# Side-chain replacements in a minibinder against a Bro-N domain protein

The starting design is an 89-residue, three-helix minibinder that lays its first helix along a bacterial Bro-N domain-containing protein, with lighter contacts from the other two helices.

Target sequence: MEKKSQIALFEGKKIRRSWDEKTEKWFFSVVDVVAVLSDSDNPPVYWRVLKKRLLNEGSNETVTKCNGLKMPAADGKMRITDMADTETMFRIIQSIPSPKAEPFKLWLARIGYERVEEAVDPELAINRARRTCCRESEKRN

Starting binder: NPSELTEAQKELLADMVIAEADEIMRRVARRIRERAEGEERRRRLLRSIFALAFITYEFLRRNGFTREEALEVARTVFDMSLEASGLNQ

A model of the two together, with the target as the first chain:
Amino acid sequence: MEKKSQIALFEGKKIRRSWDEKTEKWFFSVVDVVAVLSDSDNPPVYWRVLKKRLLNEGSNETVTKCNGLKMPAADGKMRITDMADTETMFRIIQSIPSPKAEPFKLWLARIGYERVEEAVDPELAINRARRTCCRESEKRN
Amino acid sequence: NPSELTEAQKELLADMVIAEADEIMRRVARRIRERAEGEERRRRLLRSIFALAFITYEFLRRNGFTREEALEVARTVFDMSLEASGLNQ
């Protein structure tokens, strides 16, 4: 994975990440994200508990979108680590019962980014409009 | 005051926003290259790059980043988007 620029204010190296060429998406280590948001002394245990809770509550979609990828651990060895793309990660963050998770709901930025993408791909705008229309019809039943 | 982000939490938010912007710009650049050429292509790519950087700045300012912090992240988005666009080649 290639990374040219890093913000001097934010070192970024504490959160393992990987670029997936096939899907063209960035994936982040769930345990590393949980460590930042929960301030837990044992982030892997925190994630394991949260993961079980998500499965028990029927949020299987979020858990099944996490990929086990081999990533460098602190000791330099490669270990299987749950990785999630940004959308899945935001859904995991929303399940953390903390007011500190609210700023990580990127709904406003995502809406703006979607509008830029729609300006060059009209099919995305049409598909989003179709989904909205179908949901409104279902509600009126 | 609902909550203030720690430095580590600001780093995480910036990283995720940068990743999202990078993914969007890659798709946008591909679509523009398919639909436009020459000066029109360059103009559309630049417009998209500035839009992503501006959106990034505004979002972070609304989430407790200082002007300096938000500008630094927006600059990163700009630089990565410029690279993804191919305009700096």

Early in helix 1, binder L12, L13 and M16 settle against a hydrophobic target surface that includes V36, L37, M89, I93 and F104. Further along, binder D22 and E23 hydrogen-bond to W26 on a target strand, while binder R27 and R31 pair with the target's E117 and D121.

All structures and outcomes here are computed, not measured in an assay. Each candidate makes one replacement in the parent, the best design so far.

## N63H

Binder N63, on helix 2, rests against target P103. With histidine there, predicted affinity is essentially unchanged, and the parent stays. The ring meets the same proline and seems to offer nothing the amide lacks.

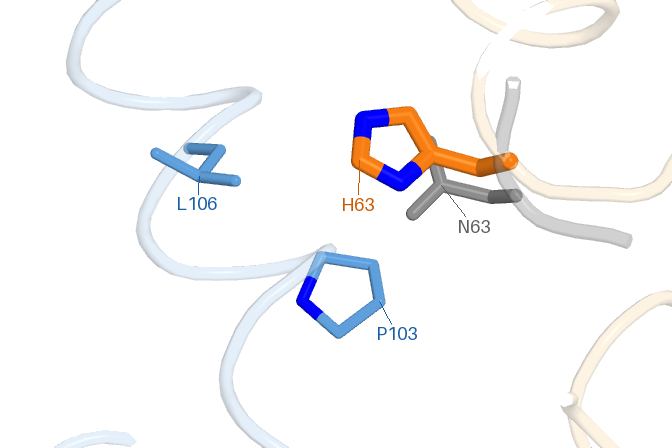
N63H near target P103 and L106, with the old side chain gray, the new one orange and target residues blue. Here and below, any dashes link polar atoms that lie close in one sampled model; the discussion ignores those that don't recur across predictions.

## N63A

The same asparagine beside target P103 is now cut back to alanine. This candidate is a better predicted binder and becomes the parent.

The pose shifts, bringing A63 against target W107. Binder F59 moves from target L106 to I111, and binder Q9 switches its hydrogen bond from the backbone of target V36 to that of K100. A small nonpolar group probably permits a seating that asparagine and histidine do not, so the benefit may be spread over several contacts.

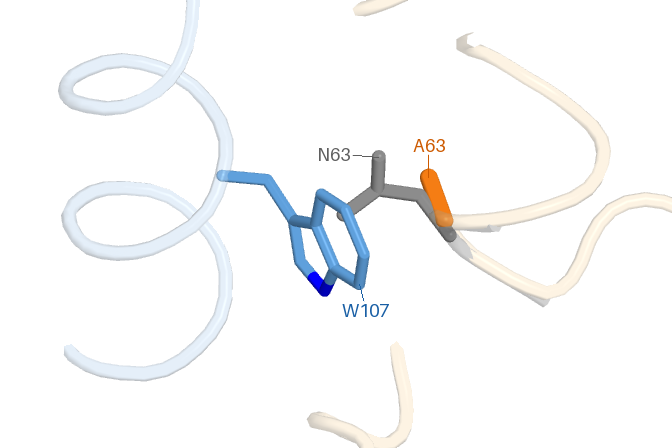
N63A beside target W107, with the old binder laid onto the new pose.

## F59M

Binder F59, lying against target W107 and I111, becomes methionine. Predicted affinity increases, and the replacement is carried forward.

M59 only grazes target W107, I111 and V116, and binder R27 loses its hydrogen bond and packing with target Y113. These contacts do not explain the gain, though a flexible chain may fit more easily than a rigid ring.

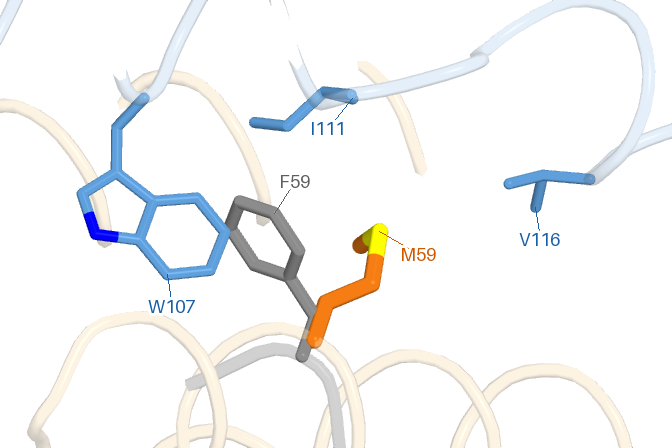
F59M with target W107, I111 and V116.

## E20M

Methionine replaces binder E20, midway along helix 1, which leans on target Y113 in the parent and hydrogen-bonds to target T86 in the starting design. The result is a far poorer predicted binder, so glutamate stays. M20 leaves Y113 and merely brushes target I111. The site probably favors a polar group near those two target hydroxyls.

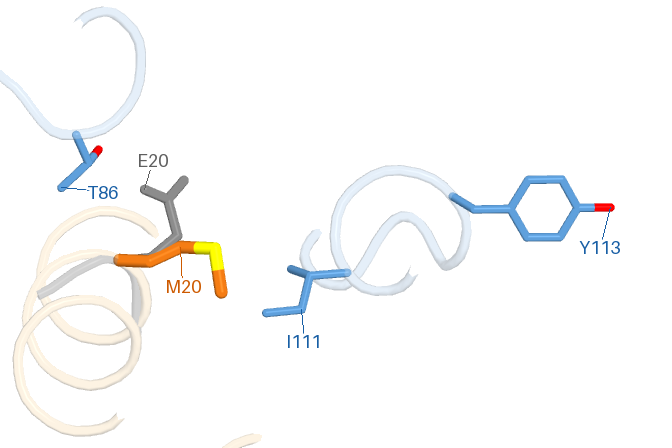
E20M among target T86, I111 and Y113.

## E68D

Binder E68, on helix 3, has no persistent contact with the target. Shortening it to aspartate leaves predicted binding about level, and the parent is retained. D68 keeps the charge and likewise finds no partner. Binder M16 loses contact with target F90 at no evident cost.

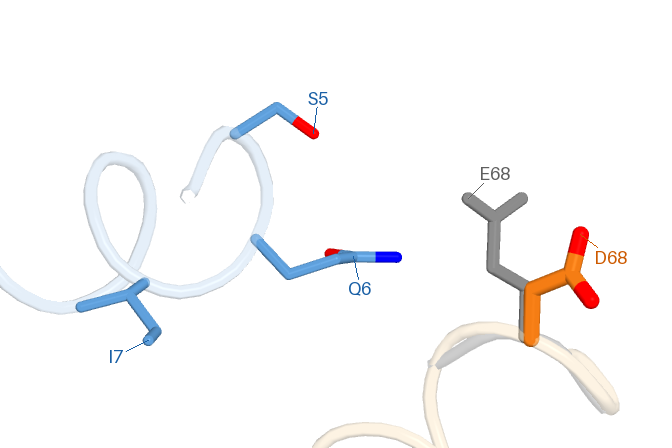
E68D with target S5, Q6 and I7.

## L13E

On helix 1, binder L13 sits against target F104 and is replaced by glutamate. This is predicted to impair binding severely and is not kept.

E13 still reaches F104, and it also contacts and hydrogen-bonds to target W107. Binder M16 and V17 gain contacts too, but binder L5 loses target F104 and W107, and binder Q9 loses F104. Placing a carboxylate in this aromatic patch likely costs more in lost hydration than the hydrogen bond repays.

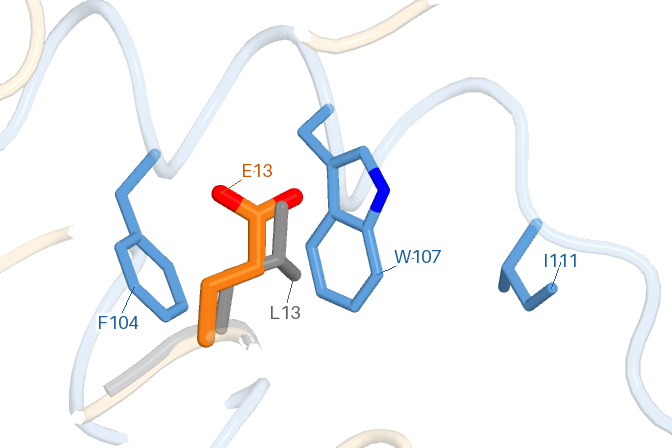
L13E with target F104, W107 and I111.

## R27F

Phenylalanine takes the place of binder R27, which forms a salt bridge with target E117. Predicted affinity decreases, so the arginine remains.

The ring lies against E117 but cannot pair with its charge, and neighboring binder R31 loses its bridges to target E117 and D121. New contacts, including a bridge from binder R44 to D121, apparently fail to make up for the disrupted network.

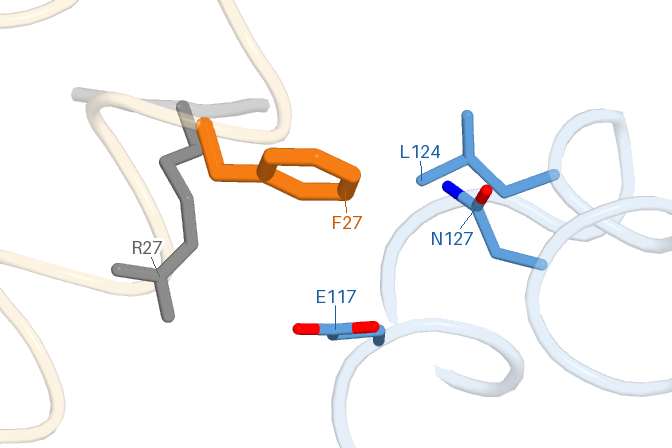
R27F with target E117, L124 and N127.

## E11P

Binder E11, early in helix 1 and only marginally in contact with target K13, becomes proline. The candidate is a comparable predicted binder and does not displace the parent. P11 rests on target F10, while binder L5 loses target P103. Proline often disrupts helices, but its position near the helix start may limit the penalty.

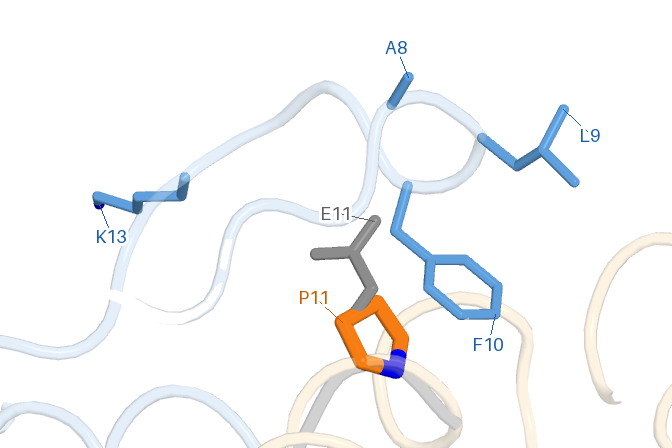
E11P with target A8, L9, F10 and K13.

## R26H

Binder R26 lies against W19 on a target strand and is exchanged for histidine. The replacement is predicted to improve binding, making this the new parent.

H26 keeps W19 and adds target E24, while binder D22 gains a salt bridge to target K3. The compact ring may fit the strand surface better than a long arginine, and the new bridge may contribute.

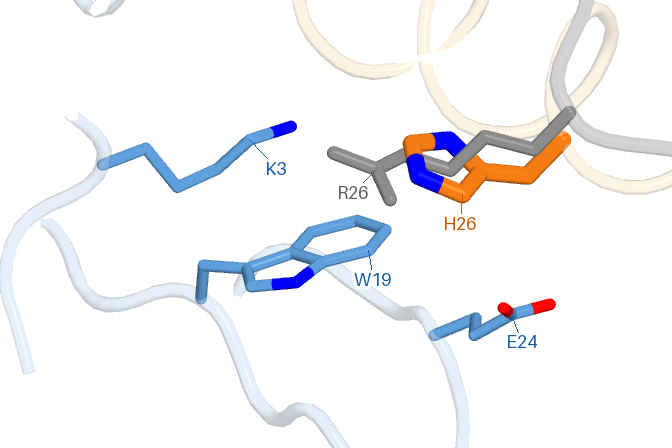
R26H with target K3, W19 and E24.

## E23S

Binder E23 runs alongside target K25 and hydrogen-bonds to the backbone of target W26. With serine in its place, predicted affinity falls sharply, and the parent stands. S23 makes only glancing contacts with target W19, E24, K25 and W26. Although polar, it is probably too short to reach the backbone partner.

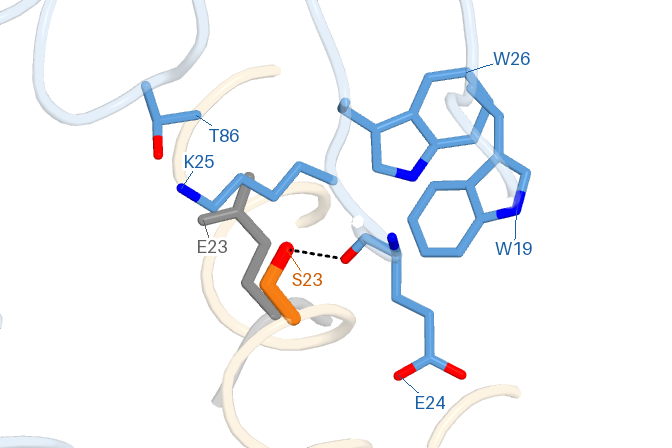
E23S with target W19, E24, K25, W26 and T86.

## E23Y

Tyrosine now replaces binder E23, the partner of target K25 and the W26 backbone. This gives a much poorer predicted binder, which is set aside. Y23 preserves the K25 contact but not the hydrogen bond, suggesting that reach and packing cannot substitute for a well-placed acceptor.

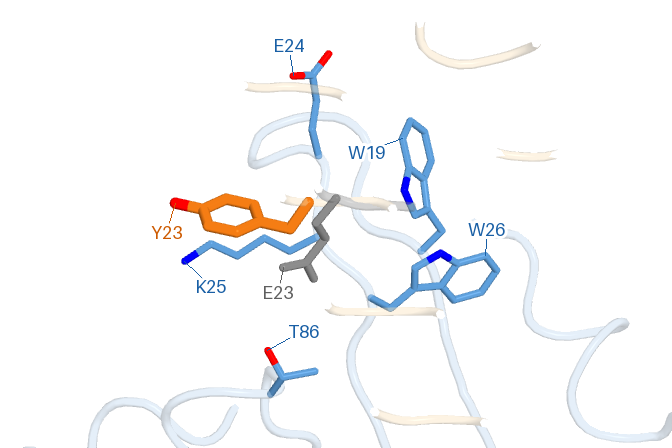
E23Y with target W19, E24, K25, W26 and T86.

## E4H

Binder E4, in the N-terminal loop, skims target P103 and is changed to histidine. Predicted binding hardly moves, and the parent is unchanged. H4 has no lasting target contact, as befits a peripheral position that appears to contribute little.

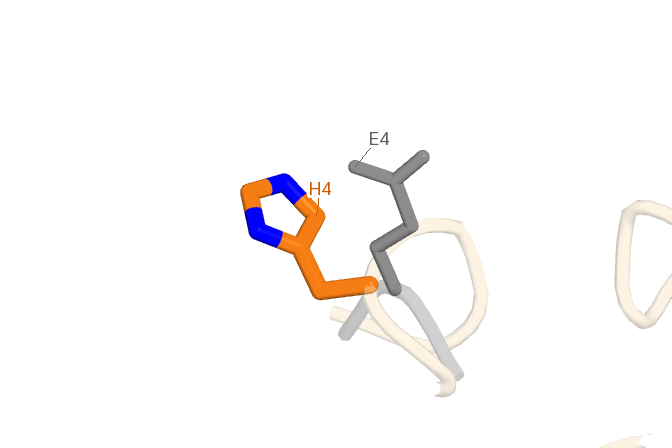
E4H, with no target residue close enough to be drawn.

## I55Y

On helix 2, binder I55 contacts target V116. Replacing it with tyrosine has little effect on predicted affinity, so isoleucine stays. Y55 meets V116 only lightly, while binder M80 picks up target I7. The changes may offset each other, or both may be minor.

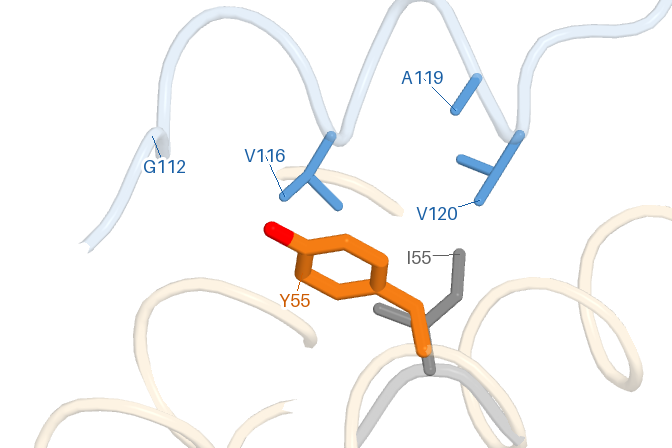
I55Y with target G112, V116, A119 and V120.

## I24V

Binder I24, which sits against target V116 and E117, is trimmed to valine. The candidate roughly matches the parent in predicted binding and is not adopted. V24 retains E117 but gives up V116, and the bridge from binder D22 to target K3 disappears. That tolerance suggests the bridge is not the main benefit of R26H.

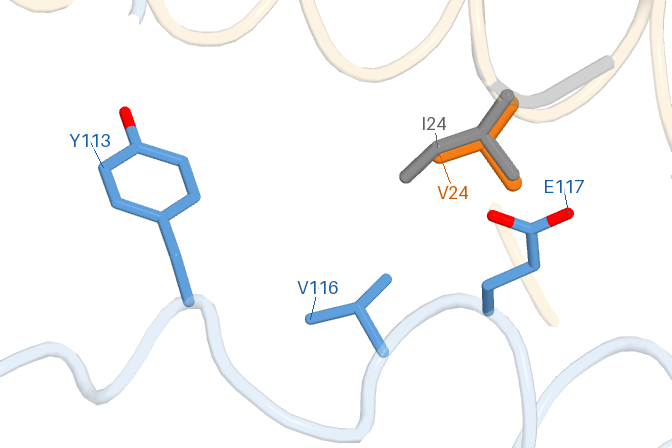
I24V with target Y113, V116 and E117.

## E23V

Valine is substituted for binder E23, where the glutamate contacts target K25 and bonds to the W26 backbone. Predicted affinity decreases steeply, and glutamate is retained.

V23 scarcely reaches target E24 and K25. Binder Q9 loses target F104 and binder D22 loses its bridge, although binder I55 gains target A119. As with serine and tyrosine, the missing backbone hydrogen bond is the likeliest cause.

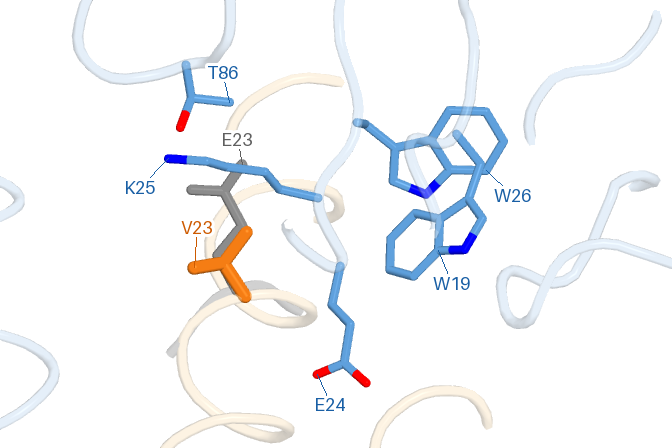
E23V with target W19, E24, K25, W26 and T86.

## T76E

Binder T76, on helix 3 and without a regular target partner, becomes glutamate. The effect on predicted binding is neutral, leaving the parent in place. E76 just reaches target R17 but forms no salt bridge, so proximity of opposite charges seems insufficient here.

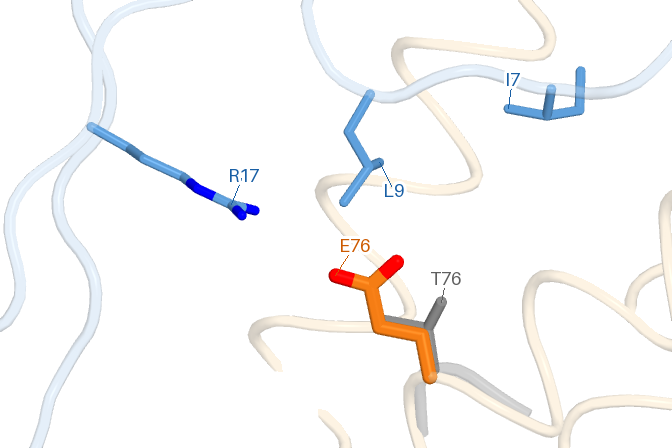
T76E with target I7, L9 and R17.

## The design with R26H, F59M and N63A

The best design overall carries R26H, F59M and N63A. It is a far better predicted binder than the start, and its interface is modelled with confidence.

Final binder: NPSELTEAQKELLADMVIAEADEIMHRVARRIRERAEGEERRRRLLRSIFALAFITYEMLRRAGFTREEALEVARTVFDMSLEASGLNQ

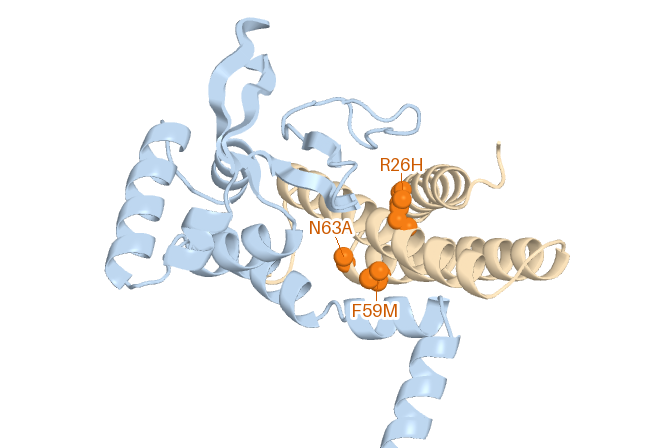
The whole final complex, with the target pale blue, the binder pale orange and the side chains from R26H, F59M and N63A as orange spheres.

## What this target wants

The predictions favor an interface carried by helix 1, with chemistry that changes along its length. Binder L12, L13 and M16 supply nonpolar side chains around target F104, though only position 13 is varied here. Glutamate is favored at binder position 20, by target T86 and Y113, and at 23, where it bonds to the target's W26 backbone. Binder R27 and R31 complement the acidic target residues E117 and D121.

Around this core, the predictions prefer less bulky binder side chains: histidine at 26 against target W19, methionine at 59 by target I111, and alanine at 63 against target W107. The replacements at binder positions 4, 11, 24, 55, 68 and 76 make little difference. The largest predicted losses, and so the changes to avoid, come from putting a negative charge at 13 or giving up glutamate at 20 or 23. Trading the charge at 27 for an aromatic ring carries a smaller predicted cost.